Our target is RuvC from Ferrimicrobium, an endonuclease that resolves Holliday junctions during DNA recombination. The site in question is an exposed strand, flanked by helices and a long loop.

Here is the target sequence: MTVVLGVDPGLKRVGYSVLEQTNSGIGLRCAGLIATDPTVPLGERLADIFGSVDDIIREYRPSQLVLERILFAKNVTSALLVAQAVGVIKLAGARHGLEASEIGANQVKLALSGDGHASKAQMKKMVVLLLGLHRAPEPADVSDAIAIAYAHLSGDWSRS

And here is the 63-residue minibinder we started from: MLRLLAETDDAALYESERGGYFYAVRIDPDSGDDPQYVYYRVDPRRSLLRFLPNVTEEELARR

This is the structural model for those sequences.
Amino acid sequence: MTVVLGVDPGLKRVGYSVLEQTNSGIGLRCAGLIATDPTVPLGERLADIFGSVDDIIREYRPSQLVLERILFAKNVTSALLVAQAVGVIKLAGARHGLEASEIGANQVKLALSGDGHASKAQMKKMVVLLLGLHRAPEPADVSDAIAIAYAHLSGDWSRS
Amino acid sequence: MLRLLAETDDAALYESERGGYFYAVRIDPDSGDDPQYVYYRVDPRRSLLRFLPNVTEEELARR
């Protein structure tokens, strides 16, 4: 049995999911959002992200942590801010002995849909189907976090 | 009963009679015509929202 914490990094919104792999398949333990207030100082937002991830790890005791790899784009200022959030997420993991893995967005899409360029709508549909949900979560950050954890487990499971 | 505390076009914040806080996010209608929602439990100590899969508004009012 493997328990994975998957994270869609961000500053205003951080998606998270805890998935469990058993002999019967992959199940959702929890998922949700860390939504920080952009009107408060950055350090307080980062502390909130750290504390929230720390709380999730203590409650669900994942054995693995996976984040979606951030890519530099034209908006360098936003990327640098998200990189700080990634740093505190990794720190929360390290505090519990978890080394963070990173996975690319195209790898996630390929693992869930078979198409490395799948649309957001296609990814939401796959999350609903694969985890037996009635509806895809909104905002998309939550379903993305589920997809990240699922793709990570699917890669490990492919060798069994 | 859920008490509405705040509302935007796409989301609403509710308080239950038991003092819990819940966040409802509207889903774009797909092929269906009725609006659909997903629900989160709000953790007042953190900016942490916990997704509540497969719950009804009636079930939330009891939490």
């Amino acid at each position: 049995m493997t328990v994975v914490l998957g994270v869609d990094p961000g500053l205003k919104r951080v998606g998270y999911s805890v998935l469990e792999q058993t002999n019967s398949g992959i199940g959702l333990r929890c998922a949700g959002l860390i939504a920080t207030d952009p009107t408060v100082p950055l350090g307080e937002r980062l502390a909130d992200i750290f504390g929230s991830v720390d709380d999730i790890i203590r409650e669900y005791r994942p054995s693995q942590l996976v984040l979606e790899r951030i890519l530099f784009a034209k908006n360098v200022t936003s990327a640098l801010l998200v990189a700080q959030a990634v740093g505190v997420i990794k720190l929360a993991g390290a505090r519990h002995g978890l080394e963070a893995s990173e996975i690319g967005a195209n790898q996630v899409k390929l693992a869930l849909s078979g198409d490395g360029h799948a649309s957001k709508a296609q990814m939401k549909k796959m999350v609903v189907l694969l985890l037996g949900l009635h509806r895809a979560p909104e905002p998309a950050d939550v379903s993305d976090a589920i997809a990240i954890a699922y793709a990570h487990l699917s890669g490990d499971w492919s060798r069994s | 009963m859920l008490r509405l505390l705040a509302e935007t076009d796409d989301a609403a914040l509710y308080e239950s009679e038991r003092g819990g806080y819940f966040y409802a996010v509207r889903i774009d209608p797909d092929s269906g015509d009725d609006p659909q929602y997903v629900y989160y439990r709000v953790d007042p100590r953190r900016s942490l929202l916990r997704f509540l899969p497969n719950v009804t508004e009636e079930e939330l009012a009891r939490r």

All the structures and binding outcomes we will discuss came from prediction, and none was measured.

At the start, the binder's Ser47, Leu49 and Phe51 paired backbone to backbone with the target's Ala35, Leu33 and Ala31. On one side, binder Arg46 and Arg50 formed salt bridges with Asp55 and Glu59 on a target helix. On the other, the binder's third and fourth strands met the target loop around Arg135 and Glu138. Each mutant was made from the best design so far, which I'll call the current lead.

## Mutant 1: I27M, R50Y, F51V

The predicted grip of the I27M, R50Y, F51V variant on the target loosened. In the starting design, Ile27 had rested against target Arg135, Arg50 had paired with target Glu59, and Phe51 had covered target Ala31 and Pro137. The mutant could not be placed reliably. Losing a charge and an aromatic ring may have hurt, but we cannot divide the blame.

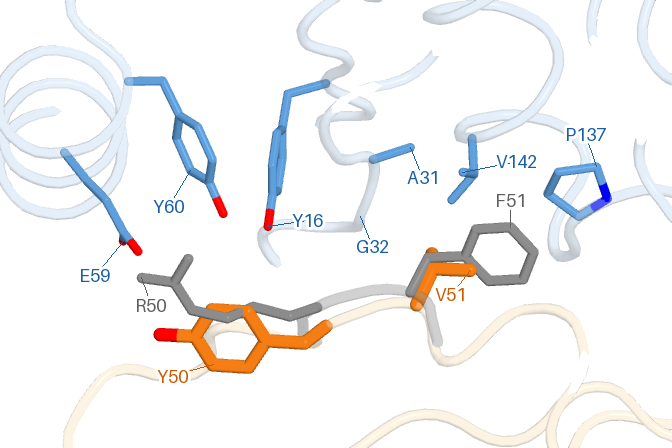
F51V and R50Y near target Ala31, Glu59 and Pro137, with old side chains gray, new ones orange and target residues blue. Throughout, dashed lines are the polar contacts of just the one model drawn; only those that persist from model to model count as bonds in the text.

## Mutant 2: S47P

The summary for S47P was a predicted improvement, making it the current lead. Proline kept this loop position's backbone bond to target Ala35, gave up serine's other hydrogen bonds, and lay against target Asp48. Elsewhere, binder Asp43 no longer sat near the like-charged target Asp55, and binder Leu48 lost touch with target Ser52. A stiffer loop and less repulsion may have outweighed the losses.

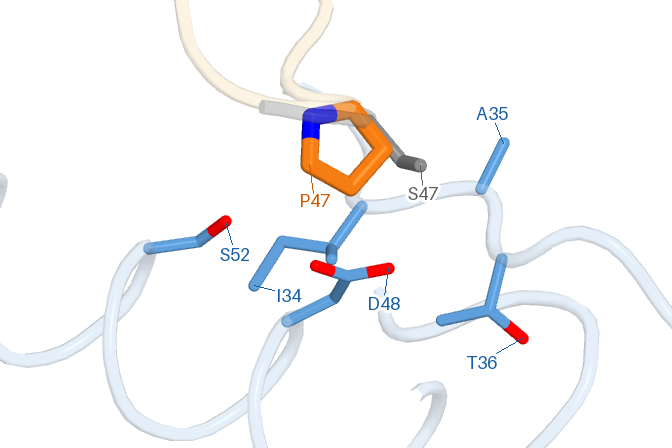
S47P beside target Ala35, Asp48 and Ser52.

## Mutant 3: P47Y

In terms of predicted binding, P47Y made the binder far inferior to the current lead. Proline had fitted against target Ala35 and Asp48, whereas tyrosine gave no dependable binding arrangement. Since serine had also been accommodated, I suspect the large ring suited this loop poorly.

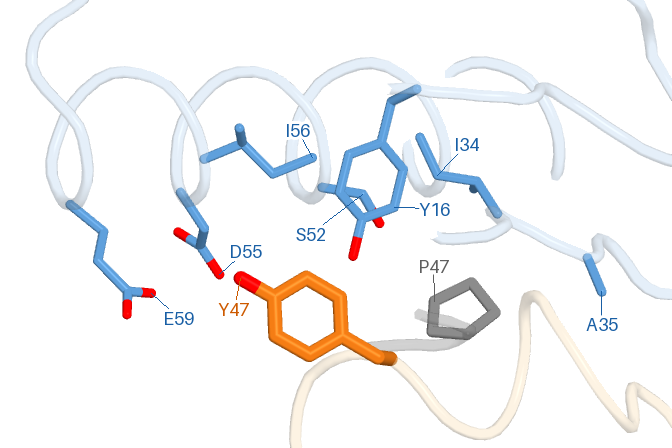
P47Y laid onto the earlier pose, near target Ala35, Ser52 and Asp55.

## Mutant 4: R46Q, P47Y, N54Y

Together, R46Q, P47Y and N54Y greatly weakened modelled binding, leaving the binder's position uncertain. Arg46 had supplied the salt bridge to target Asp55, and Asn54 had hydrogen-bonded to the backbone of target Gly132 and His134. Because P47Y was so damaging alone, we learned little about the other two loop mutations.

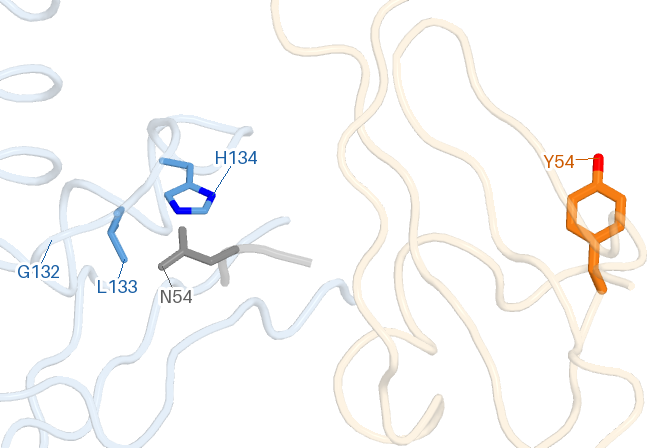
N54Y laid onto the earlier pose, beside target Gly132, Leu133 and His134.

## Mutant 5: R46S, P47F, F51R

Introduced into this binder, R46S, P47F and F51R were a large setback for predicted binding. No convincing complex emerged. The mutations removed the charge facing target Asp55, put another aromatic ring at binder position 47, and placed a charge where Phe51 had covered the nonpolar target residues Ala31, Leu33's near neighbour, and Pro137. Any of these could have contributed.

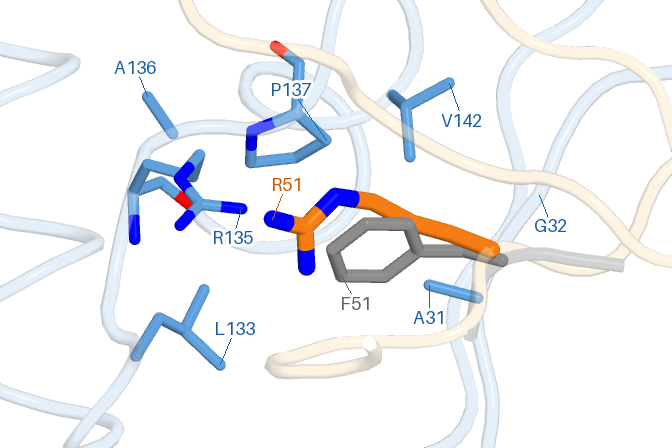
F51R laid onto the earlier pose, near target Ala31, Leu133 and Pro137.

## Mutant 6: R62F

The computed grip of the R62F variant loosened. This position lay in the binder's helix, where neither side chain made steady contact with the target. Binder Ile27 even gained a contact with target Glu138, so the contacts did not explain the decline.

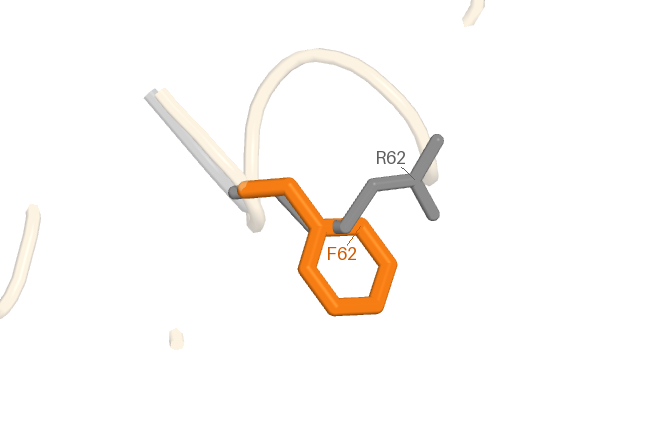
R62F, with no target residue close enough to draw.

## Mutant 7: I27V

For I27V, the verdict was a predicted improvement, and it became the current lead. On the third strand, valine leaned on target Arg135 just as isoleucine had. Both are branched side chains suited to strands, and the contacts offered no clear reason to prefer the smaller.

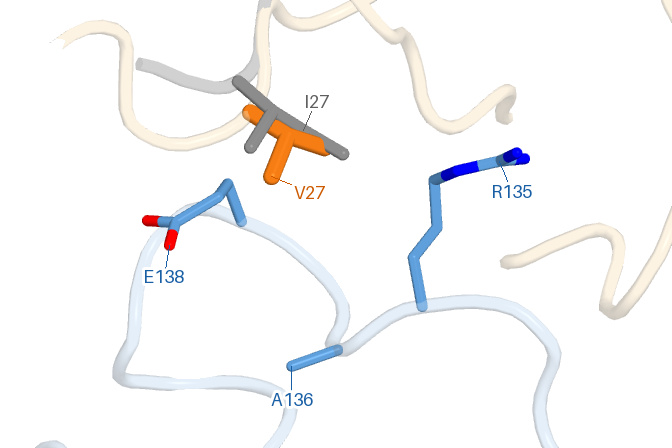
I27V beside target Arg135, Ala136 and Glu138.

## Mutant 8: Y40L, L48R, L49M

In expected binding, Y40L, L48R and L49M left the binder far behind the current lead, without a trustworthy placement. Tyr40 had hydrogen-bonded to the backbone of target Glu138, which leucine's side chain cannot do. Leu48 had nestled against target Tyr16 and Ile56, probably an awkward home for a charge, while Leu49 had paired with target Leu33. The effects of these strand mutations could not be separated.

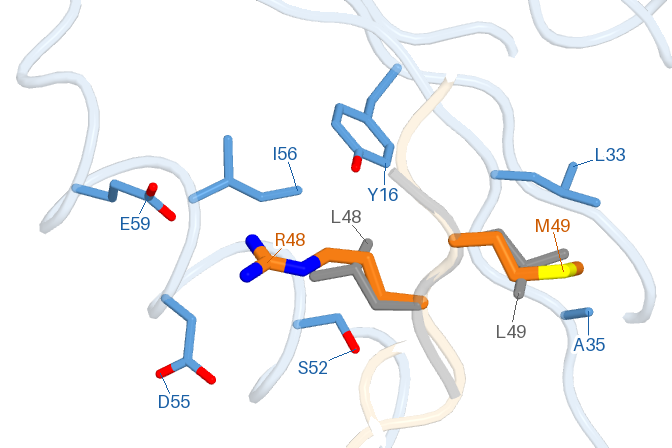
L48R and L49M near target Tyr16, Leu33 and Ile56.

## Mutant 9: V38T, R45D, L48I

The combination of V38T, R45D and L48I strengthened predicted binding, and all three were carried forward. On the fourth strand, Thr38 lost valine's contact with target Arg135, stayed against Pro137 and Glu138, and added a hydrogen bond to the Glu138 backbone. Binder Ile48 reached target Ser52 as well as Tyr16 and Ile56, while loop position 45 still had no steady contact.

Elsewhere, binder Val25 picked up target Pro139, and binder Leu49 lost its hydrogen bond to target Tyr16. The new hydroxyl and reshaped packing were plausible contributors, but neither was tested alone.

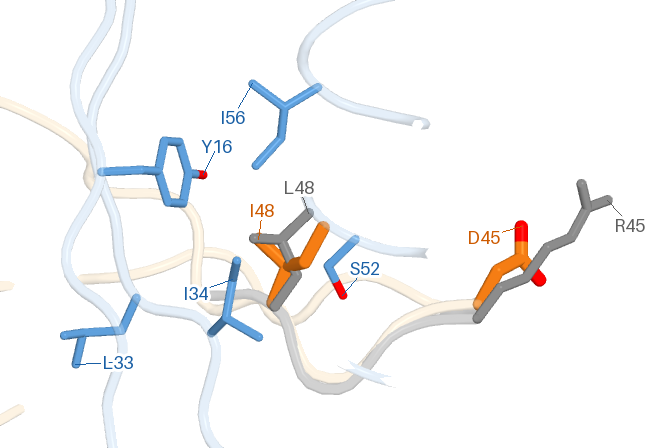
L48I and R45D, with target Tyr16, Ser52 and Ile56.

## Mutant 10: T38R, L49M, F51M

Brought into the new lead, T38R, L49M and F51M were a major setback for computed binding. Both methionines preserved the strand pairing, although Met51 lacked phenylalanine's contact with target Leu28. Arg38 bonded to the backbone of target Ala136 instead of Glu138 and brought its positive charge near target Arg135. Binder Gln36 lost its hold on that arginine, and binder Val25 lost target Glu138. Repulsion and thinner packing may both have mattered.

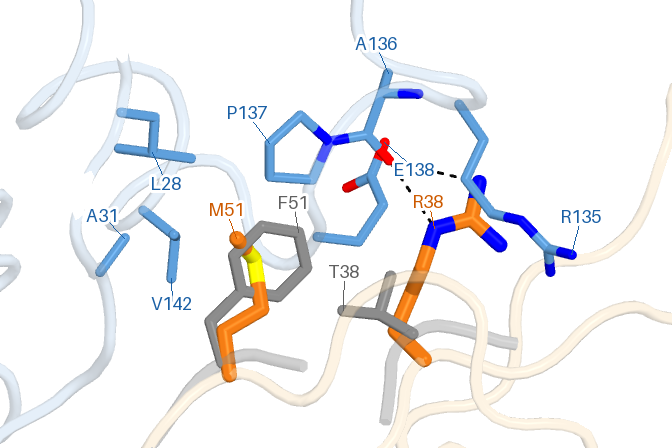
F51M and T38R near target Leu28, Arg135 and Pro137.

## Mutant 11: E59D

The modelled grip of the E59D variant neither tightened nor loosened appreciably, so the current lead stayed. This was the binder's own Glu59, in its helix. Shortening it preserved the charge, and neither version engaged the target steadily.

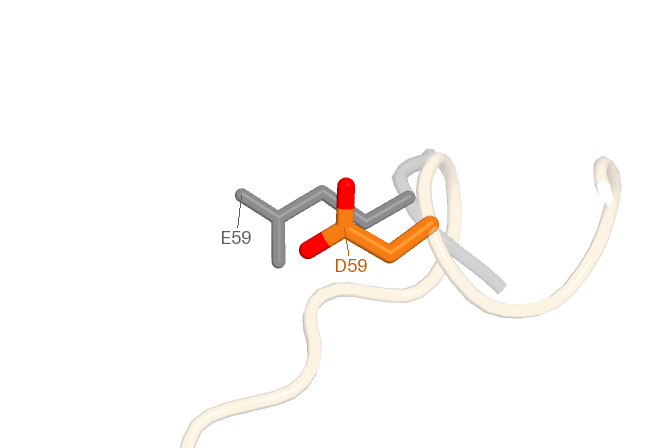
E59D on the binder, with no target residue near enough to show.

## Mutant 12: A12R, G20N, S31P

The result for A12R, G20N and S31P was a predicted improvement, giving us a new lead. These positions, in the second strand, third strand and a loop, had no lasting target contact before or after. Binder Phe51, however, now also reached target Val142. An indirect effect on the binder's fold was possible, though no single mutation could be credited.

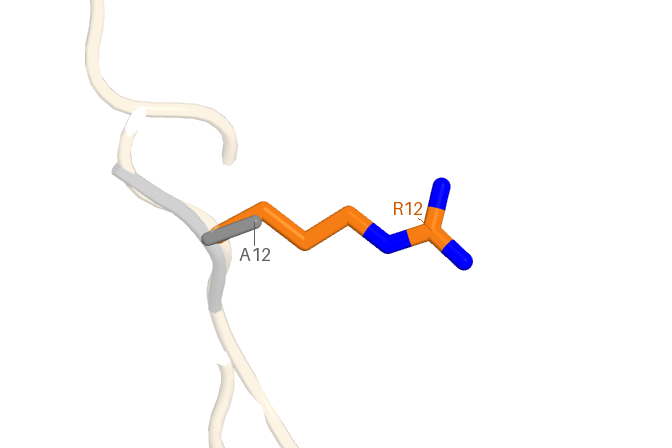
A12R, with no target residue within drawing range.

## Mutant 13: Y40T, L49T, N54L

As for predicted binding, Y40T, L49T and N54L made the binder far inferior to the current lead. No reliable complex was found. Threonine probably could not match Tyr40's reach to target Glu138 and Val142, and it offered less nonpolar surface than Leu49 to target Leu33. Leucine, meanwhile, lacked the amide of Asn54, which had bonded to the target loop. Which loss mattered most remained open.

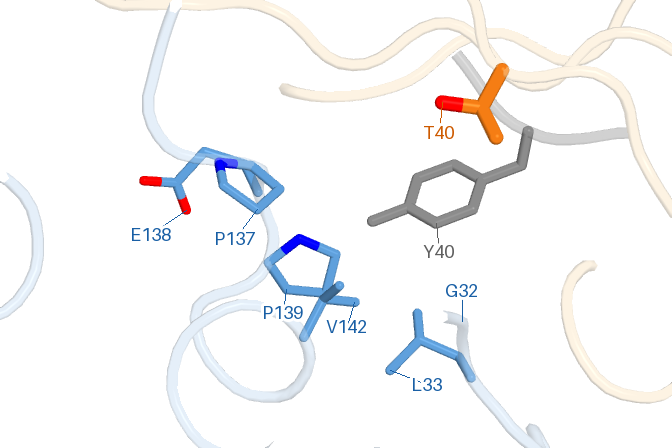
Y40T laid onto the earlier pose, near target Pro137, Glu138 and Val142.

## Mutant 14: I48V

I48V left expected binding about unchanged and was not kept. On the fifth strand, the shorter valine still touched target Tyr16 but no longer reached Ser52 or Ile56. Apparently those helix contacts could be spared here.

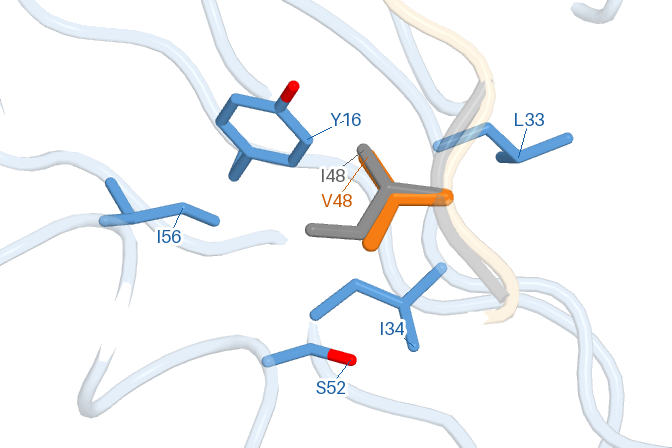
I48V beside target Tyr16, Ser52 and Ile56.

## Mutant 15: R26V

Introduced into the third strand, R26V was a neutral change for predicted binding, and the current lead stood. Arginine and valine each only grazed target Glu138, which suggested that the positive charge had contributed little.

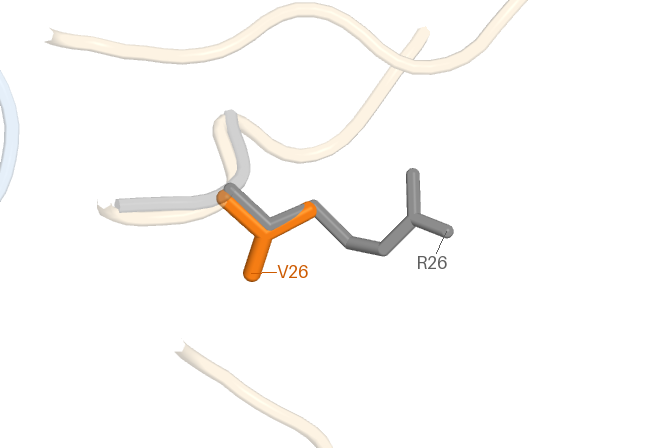
R26V, with no target residue close enough to include.

## Mutant 16: Y40R, F51I, N54T

The predicted grip of the Y40R, F51I, N54T variant loosened sharply, and its position on the target became unclear. Phe51 had been lying against target Leu28, Ala31, Leu133, Pro137 and Val142, a nonpolar patch that isoleucine might fill less well. Tyr40 and Asn54, both bonded to the target loop's backbone, were replaced too, so the cause could have been shared.

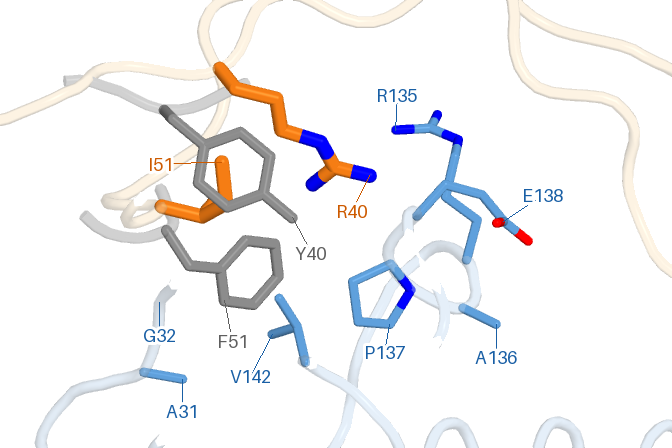
F51I and Y40R laid onto the earlier pose, near target Ala31, Pro137, Glu138 and Val142.

## Mutant 17: Q36E

In summary, Q36E was a neutral change in modelled binding and was not adopted. On the fourth strand, glutamate stayed against target Arg135 and turned glutamine's hydrogen bond into a salt bridge. Perhaps the cost of pulling water away from the charges offset their attraction.

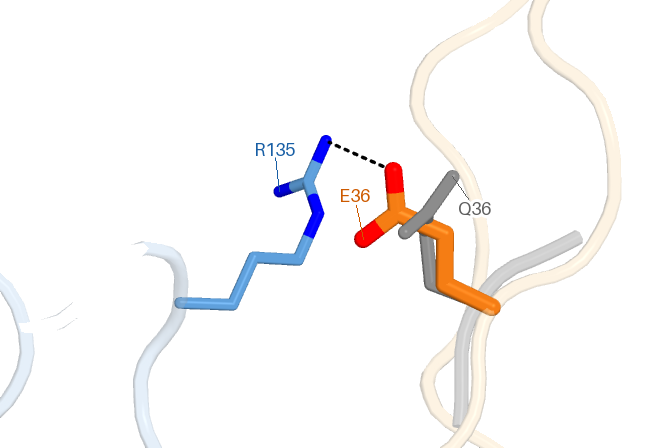
Q36E beside target Arg135.

## What this target asked for

The best design overall was mutant 12, which carried A12R, G20N, I27V, S31P, V38T, R45D, S47P and L48I. It was predicted to bind far better than the start, with a confidently modelled interface.

Here is its sequence: MLRLLAETDDARLYESERGNYFYAVRVDPDPGDDPQYTYYRVDPDRPILRFLPNVTEEELARR

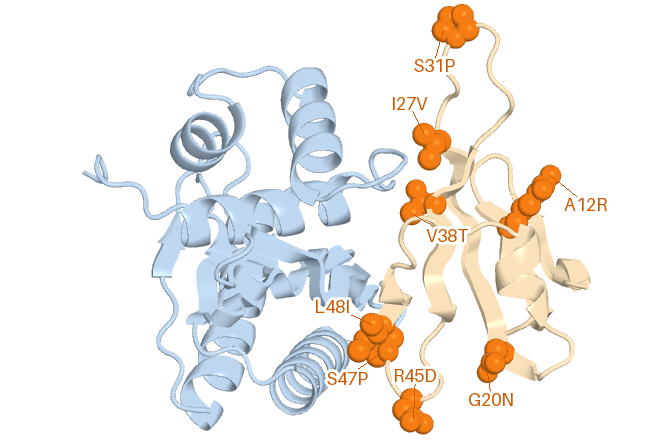
The whole final complex, with the target pale blue, the binder pale orange and side chains that differ from the start as orange spheres.

The predictions favored a binder that paired its backbone with target Ala31, Leu33 and Ala35. Along that stretch, they favored proline at binder position 47, a branched nonpolar residue at 48 against target Tyr16, leucine at 49, and phenylalanine at 51 over the nonpolar patch. Binder Arg46 and Arg50 matched the acidic target helix.

Facing the target loop, the favored design had small nonpolar side chains at Val25 and Val27, glutamine or glutamate at 36 for target Arg135, and Thr38, Tyr40 and Asn54 hydrogen-bonding to the target backbone.

The clearest thing to avoid was a large aromatic residue at binder position 47, and phenylalanine at 62 also fared worse. The predictions further disfavored mutants with arginine at 38, 40, 48 or 51, or without Tyr40, Phe51 or Asn54, although those warnings all came from mutations made in combination.